User: How does an antibody grip a site where aspartates and glutamates crowd among glutamines and a few hydrophobic side chains? The site spans two helical stretches and their connecting loop in a SlyX family protein.

Target: MARPNTRFELTVQDMDLIESALHTQKQALCDQLCEMTQPDEDLKSDLSDIQELLGRLHNQKEFYRPTTAPYVGG

Starting antibody Fv: VH: QVQLVQSGAEVKKPGASVKVSCKASGYTNPFSRMNWMRQAPGQGLEWMGWIKPLNLKTTYADKFQGRVTFTLDTSISTAYMELSRLRSDDTAVYYCARISKDTAQLAYWGQGTLVTVSS VL: DVVMTQSPLSLPVTLGQPASISCRSSQSLLLSSGNNNLHWYLQKPGQSPQLLIYLASKRVSGVPDRFSGSGSGTDFTLKISRVEAEDVGVYYCMQSLKGRRTFGQGTKLEIK

Modelled complex:
């Protein structure tokens, strides 16, 4: 049985999709927390984890430079 | 209204496994963990761990690490707790529970599932 | 894990009299918000546990005001000002620090 892969090769477009999904999950989680009379500490921790991941992805994407010029067309 | 409905009582022999289901209805928070507890006859409540719906991540109390597995089928809003290599001291009522948004604490509990382990 | 210690473990009480249950934790339950991550449950005979008090002192809606919770840090108390027959059962404190949960041993309240 093969070991799980822990390294992935992703394009900038893949990263944009991932960040978009994480932003959607972040907003949904914020909406749940805002509806609570008393904020749940577990959900706050989940929100913090998402925010930290988004920050790391943003930093890494900004340092990524494609080897080819962007296609500009139609 | 929120309900957690658990599967029926089970009788098992030592060394077997048991899988208890917990179906949530009326509960729409996709992020809230499903918690599992147990209570041996005449004894106190004991937290076993939880499963997080978002990414199916689990946390188990140290006592149960290696013997318990939590799973979740989101398509039917049902959580499962499987306990393996059963011993007679695993005889207990098993509960699932989730938080309410009013308190952020475990306020919705299943009715309990008696698991009896005897030879 | 955080250890929760309740006393007494058995509490016979005369109807109409006050009752007091102590709960101690091996670690501080005080959050940066100023709330204490300590909760009280009642399990009536043959029933699932029900939440009475959350965050040490807040009553769940519908819980009679004869129930009150107090304490901070590591020492907490649940008080019933006038015990009624419907209060019979086992009371548990529970901590929920860092996503993990631990119950006290339980205090069985009985009418004598």
């Amino acid at each position: 049985m093969a070991r799980p892969n822990t390294r992935f090769e992703l394009t900038v477009q893949d990263m944009d999709l991932i960040e978009s999904a994480l932003h959607t999950q972040k907003q949904a989680l914020c909406d749940q927390l805002c509806e609570m009379t008393q904020p749940d500490e577990d959900l706050k921790s989940d929100l913090s984890d998402i925010q930290e991941l988004l920050g790391r992805l943003h930093n890494q994407k900004e340092f990524y430079r494609p080897t080819t010029a962007p296609y500009v067309g139609g | 209204q929120v309900q957690l409905v658990q599967s029926g009582a089970e009788v098992k022999k030592p060394g077997a496994s048991v899988k208890v289901s917990c179906k949530a209805s009326g509960y729409t928070n996709p992020f809230s963990r499903m918690n599992w507890m147990r209570q041996a006859p005449g004894q106190g409540l004991e937290w076993m761990g939880w499963i997080k719906p978002l990414n199916l991540k689990t946390t188990y109390a140290d006592k149960f690490q290696g013997r318990v597995t939590f799973t979740l089928d989101t398509s039917i809003s049902t959580a499962y707790m499987e306990l393996s290599r059963l011993r007679s001291d695993d005889t207990a009522v098993y509960y699932c529970a989730r938080i309410s948004k009013d308190t952020a604490q475990l306020a919705y509990w299943g009715q309990g599932t008696l698991v009896t382990v005897s030879s | 894990d955080v250890v929760m210690t309740q006393s007494p473990l058995s509490l016979p009480v005369t109807l109409g009299q006050p009752a007091s249950i102590s709960c101690r934790s091996s670690q501080s339950l005080l959050l940066s918000s100023g709330n204490n991550n300590l909760h009280w449950y009642l399990q009536k005979p043959g029933q699932s546990p029900q939440l009475l008090i959350y965050l040490a002192s807040k009553r769940v809606s519908g819980v009679p005001d004869r129930f009150s919770g107090s304490g901070s840090g590591t020492d907490f108390t649940l008080k019933i000002s006038r015990v009624e027959a419907e209060d019979v059962g086992v009371y548990y404190c529970m901590q929920s620090l860092k996503g993990r949960r631990t119950f006290g041993q339980g205090t069985k309240l009985e009418i004598k």

Model: Burying such groups costs them their water, so they generally need replacement partners. Every structure and outcome here is computed, not measured. Binder residues carry VH or VL, target residues have no prefix, and numbering is sequential along each chain.

User: VH A104, in CDR-H3, rests against Q38 and D40. True or false: relative to the start, our first reference, VH A104G would favor binding.

Model: False; it is predicted to disfavor binding. Glycine only grazes M36, Q38 and D40. Although VH K101 and VL Y54 gain contacts with Q38, losing the methyl group probably costs packing and loosens CDR-H3.

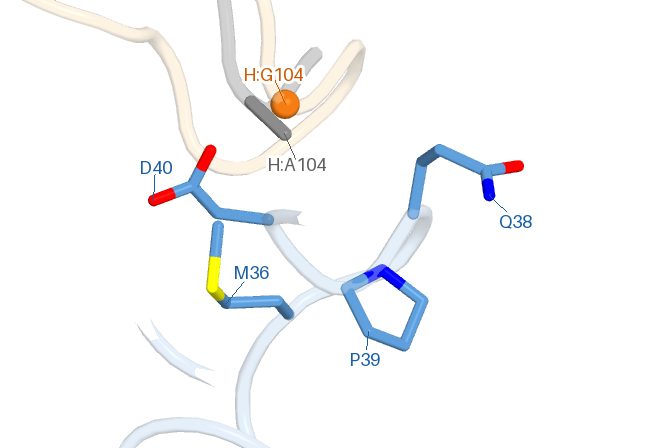
VH A104G beside M36, Q38, P39 and D40, with the old side chain gray, the new orange and target residues blue. Only one of the repeated predictions is pictured each time, with dashes for its possible hydrogen bonds; some don't hold up in repeat predictions, and the text doesn't count them.

User: VH N29 lies against Q32, VH R33 meets D42 and salt-bridges D46, and VH A104 contacts Q38 and D40. Does binding get worse or better with VH N29L+R33Y+A104Y?

Model: Far worse, the prediction says. No reliable binding geometry emerges, and the blame cannot be assigned to one mutation.

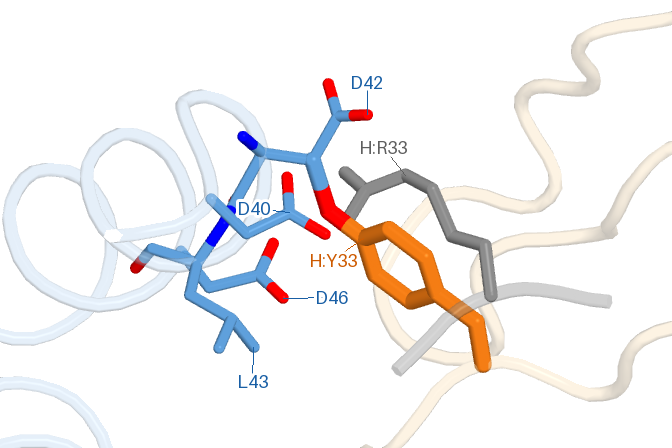
VH R33Y near D40, D42, L43 and D46.

User: VH K52, in CDR-H2, salt-bridges D46. Up, down, or flat: binding after VH K52N?

Model: Flat, as modelled, so the reference stays. Asparagine hydrogen-bonds to D46, while VH F31 and VH S32 gain hydrogen bonds to Q32 and VH L54 meets L29. Together these may offset the lost charge pair.

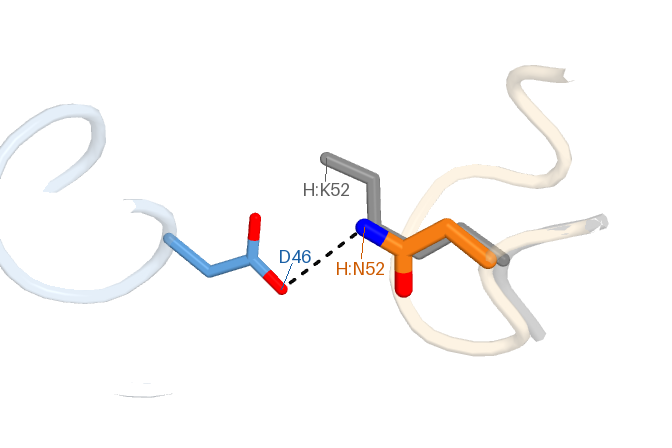
VH K52N beside D46.

User: VL G99, in CDR-L3, just brushes D42. Does VL G99R weaken binding?

Model: Yes, it is predicted to. Arginine contacts and hydrogen-bonds to D42 and S45 and salt-bridges D46 and D49, yet VH R33 loses its packing against D42. The two arginines may compete, though the contacts do not fully explain the decline.

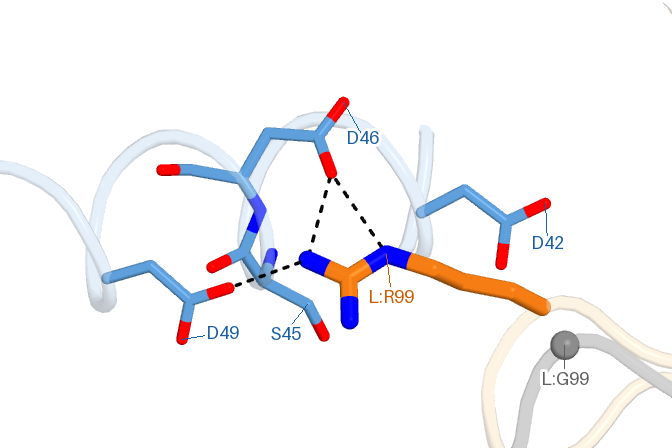
VL G99R among D42, S45, D46 and D49.

User: VH I99, in CDR-H3, leans on D40. Claim: the VH I99V design binds better than the reference. Agree or disagree?

Model: Disagree; predicted binding is about equal, and isoleucine stays. The shorter valine scarcely reaches D40, while VL Y54 gains contact with Q38, perhaps compensating.

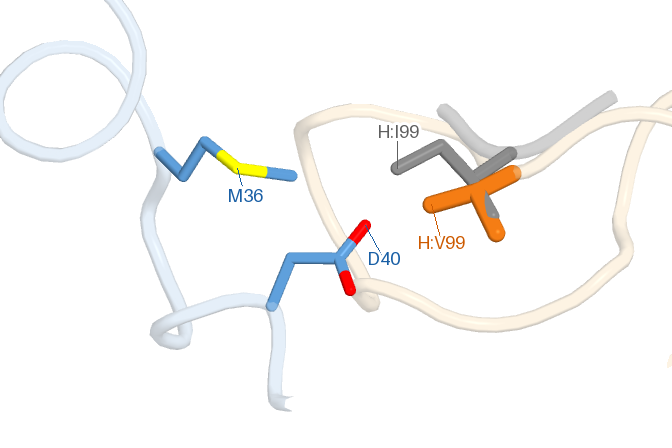
VH I99V near M36 and D40.

User: VH R33, in CDR-H1, sits against D42 and pairs with D46. Is VH R33Y alone expected to enhance or reduce affinity?

Model: It is expected to enhance it, and this becomes the reference. Tyrosine packs against both aspartates and hydrogen-bonds to D46, while VH L54 gains contact with I50. A broad ring with a polar tip apparently suits this helical surface better than a flexible cation.

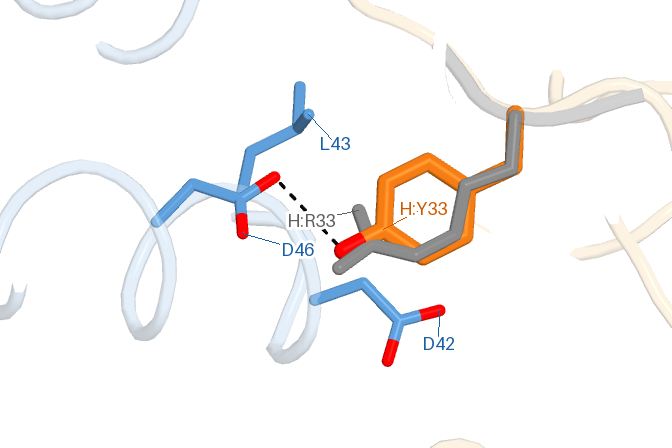
VH R33Y beside D42, L43 and D46.

User: VH F31 covers A28, L29 and Q32, VH Y33 engages D42 and D46, and VL G99 skims D42. True or false: VH F31I+Y33K + VL G99A would favor binding over the reference.

Model: False; it is predicted to disfavor binding strongly, leaving no trustworthy complex. Removing two aromatic contacts is a plausible cause, but the mutations' effects cannot be separated.

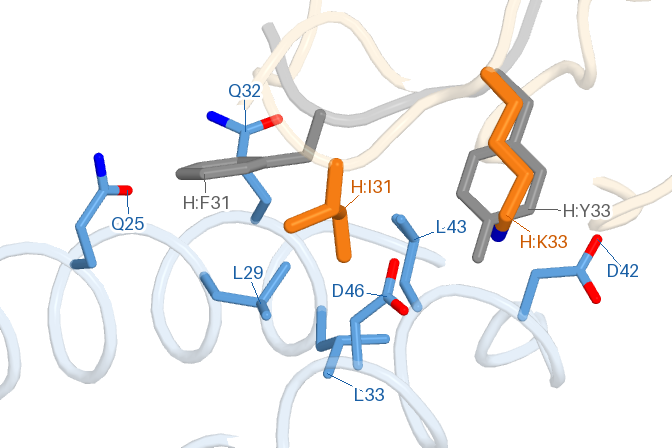
VH F31I+Y33K overlaid on the reference pose, near Q25, L29, Q32, D42 and D46.

User: VH L54, in CDR-H2, nestles against D46 and I50. Does binding get worse or better with VH L54R?

Model: Much worse, by prediction, and the binder's placement becomes uncertain. Despite the nearby acid, this spot probably needs a compact hydrophobic side chain against I50.

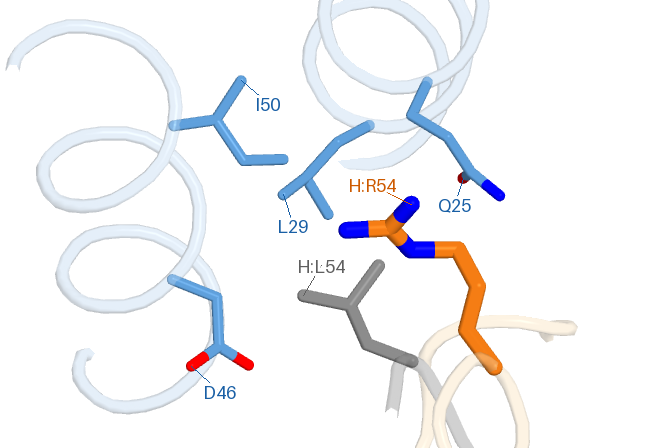
VH L54R overlaid on the reference pose, near Q25, L29, D46 and I50.

User: VH S100, in CDR-H3, hardly contacts M36. Up, down, or flat: binding after VH S100F?

Model: Sharply down in the prediction, with no dependable contacts to read. A bulky ring may not fit without reshaping CDR-H3.

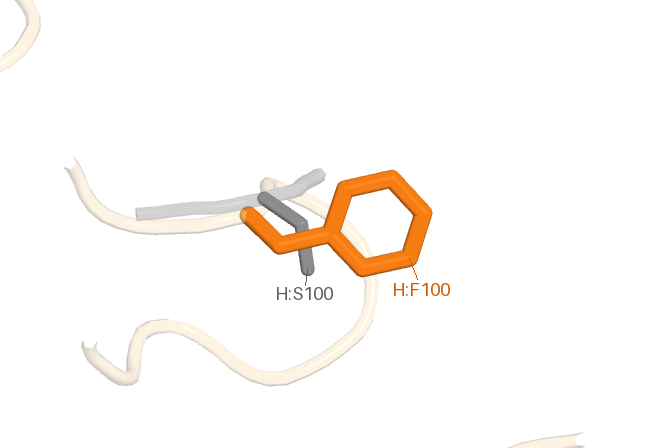
VH S100F overlaid on the reference pose, with no target residue close enough to draw.

User: VH Y33 lies across D42 and D46 and hydrogen-bonds to the latter. Does VH Y33H weaken binding?

Model: Yes, computed binding weakens. Histidine keeps the hydrogen bond and the D42 contact but no longer packs against D46. That suggests tyrosine's larger ring matters beyond the hydrogen bond.

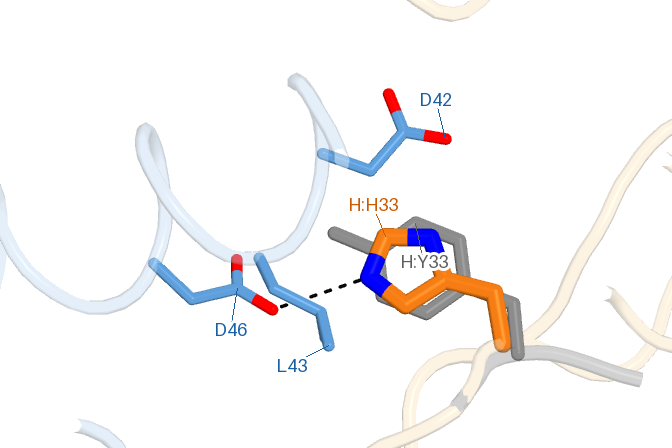
VH Y33H beside D42, L43 and D46.

User: VH P30, in CDR-H1, rests on Q32. Claim: the VH P30T design binds better than the reference. Agree or disagree?

Model: Agree; it is predicted to bind better and becomes the reference. Threonine hydrogen-bonds to Q32 through both backbone and side chain, though VH N29 loses its packing there. Proline has no hydrogen-bond donor, so threonine likely satisfies the glutamine amide better.

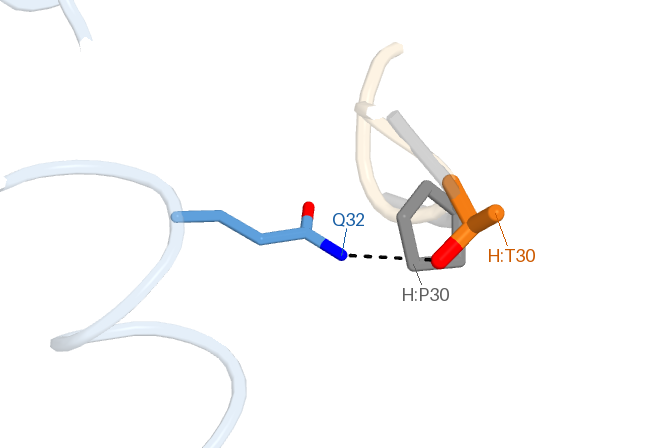
VH P30T beside Q32.

User: VH T30 hydrogen-bonds to Q32, and VH I99 contacts D40. VH K101 salt-bridges E35, touches M36 and bonds backbone to backbone with T37. Is VH T30H+I99E+K101Y expected to enhance or reduce affinity?

Model: It is expected to reduce it greatly, and no credible arrangement emerges. Placing an acid beside D40 while removing the partner of E35 looks unfavorable, although no single cause is isolated.

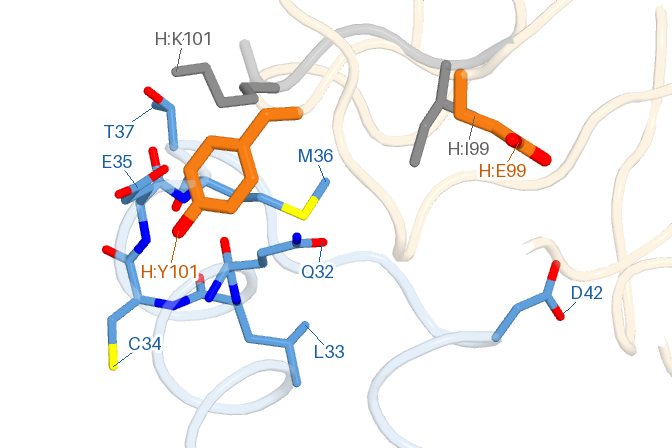
VH I99E+K101Y overlaid on the reference pose, near E35, M36, T37 and D42.

User: VH N29 now only grazes Q32, M36 and L43. VL L55, in CDR-L2, lies against Q38, and VL S96, in CDR-L3, has no steady contact. True or false: VH N29L + VL L55R+S96K would favor binding over the reference.

Model: True, as predicted, and this design becomes the reference. VH L29 packs against Q32 and M36, VL R55 keeps the Q38 contact and adds a hydrogen bond, and VL K96 salt-bridges D40 and D42. The VH T28 backbone also bonds to Q32, and VH K101 settles against E35. Packing and charge pairing may both help, but no mutation can be credited alone.

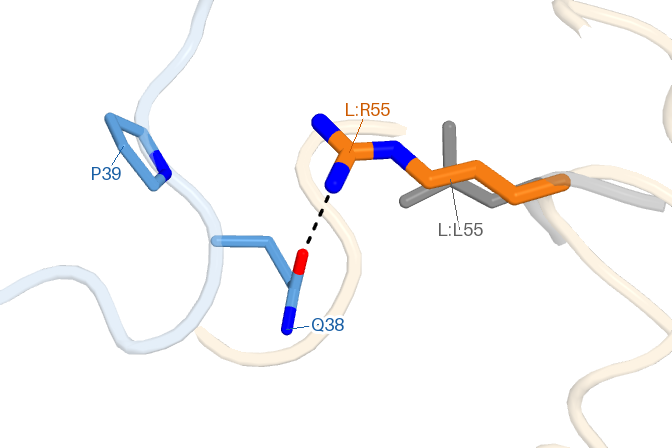
VL L55R beside Q38 and P39.

User: VH K52 still pairs with D46. Does binding get worse or better with VH K52S?

Model: Worse, by prediction. Serine hardly reaches D46, and VH K101 loses packing against E35, though VH L54 picks up Q25. Since asparagine is tolerated in an earlier design, reaching D46 seems to matter more than charge.

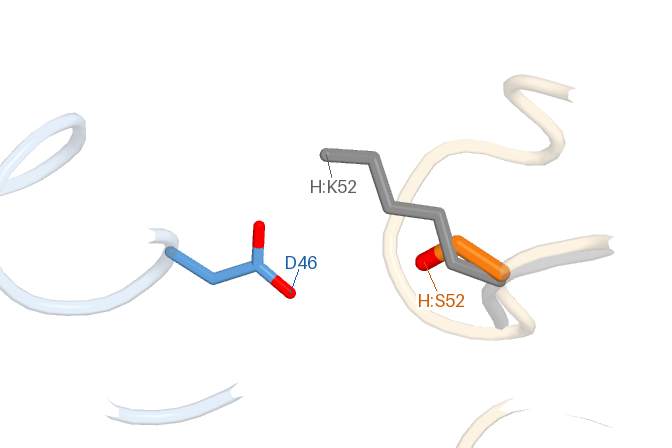
VH K52S beside D46.

User: VH D102 brushes T37 and Q38, VL L31 now just skims E41, and framework residue VL Y54 rests on Q38. Up, down, or flat: binding after VH D102F + VL L31H+Y54H?

Model: Flat, as computed, so the reference stands. VH F102 and VL H31 remain marginal, VL H54 has no steady contact, and VH K101 lets go of E35. Those lost contacts may be dispensable, or offset in ways the contacts do not reveal.

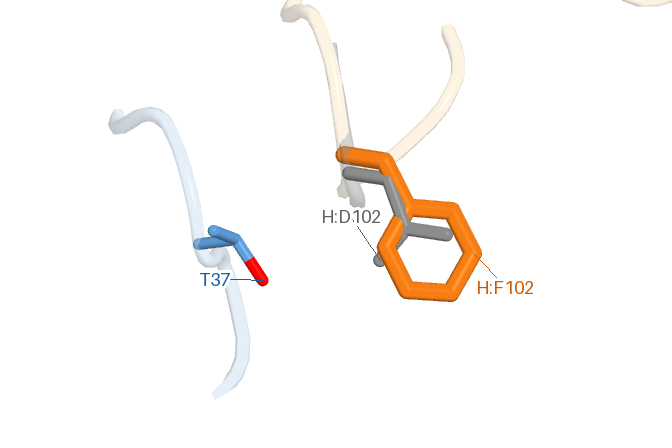
VH D102F beside T37.

User: VH S100 lightly touches M36, as VH D102 does T37 and Q38, and VL L31 does E41. Does VH S100P+D102G + VL L31R weaken binding?

Model: Yes, severely, according to the prediction, which yields no reliable complex. Proline restricts a backbone and glycine frees it, so CDR-H3 may change shape, though the VL mutation could also contribute.

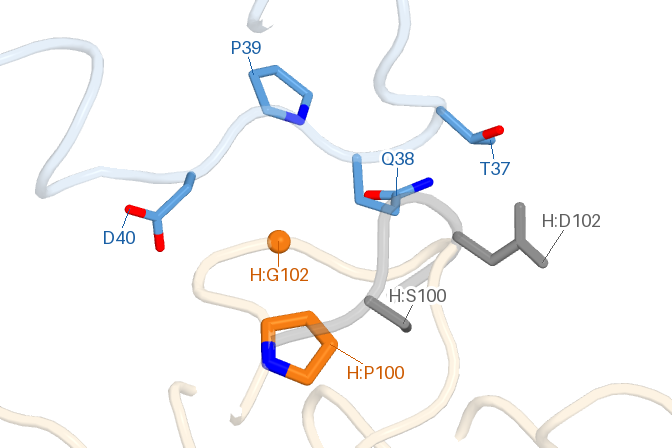
VH S100P+D102G overlaid on the reference pose, near T37, Q38, P39 and D40.

User: Which design is best overall?

Model: The one carrying VH N29L+P30T+R33Y + VL L55R+S96K, predicted to bind far better than the start, with a confidently modelled interface.

Its sequence: VH: QVQLVQSGAEVKKPGASVKVSCKASGYTLTFSYMNWMRQAPGQGLEWMGWIKPLNLKTTYADKFQGRVTFTLDTSISTAYMELSRLRSDDTAVYYCARISKDTAQLAYWGQGTLVTVSS VL: DVVMTQSPLSLPVTLGQPASISCRSSQSLLLSSGNNNLHWYLQKPGQSPQLLIYRASKRVSGVPDRFSGSGSGTDFTLKISRVEAEDVGVYYCMQKLKGRRTFGQGTKLEIK

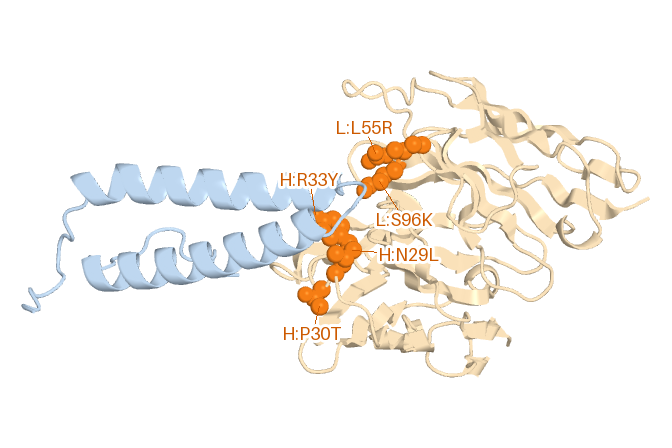
The whole final complex, with the target pale blue, the binder pale orange and side chains that differ from the start as orange spheres.

User: What does this target want from a binder?

Model: On the helix bearing D46 and I50, the predictions favor tyrosine at VH 33, a hydrogen-bond donor long enough to reach D46 at VH 52, and leucine at VH 54. Around Q32, they favor hydrogen-bonding threonine at VH 30, flanked in the best design by hydrophobic VH L29 and VH F31. Along the target's loop, they favor keeping the methyl of VH A104, while VH K101 holds the T37 backbone. Cationic VL R55 and VL K96, facing Q38 and the D40 and D42 pair, are favored as a group with VH L29.

They disfavor arginine at VH 54 or VL 99, a bulky ring at VH 100, and shrinking VH 52 to serine or VH 104 to glycine. Even on this acidic surface, added positive charge appears useful only where it fits the surrounding packing.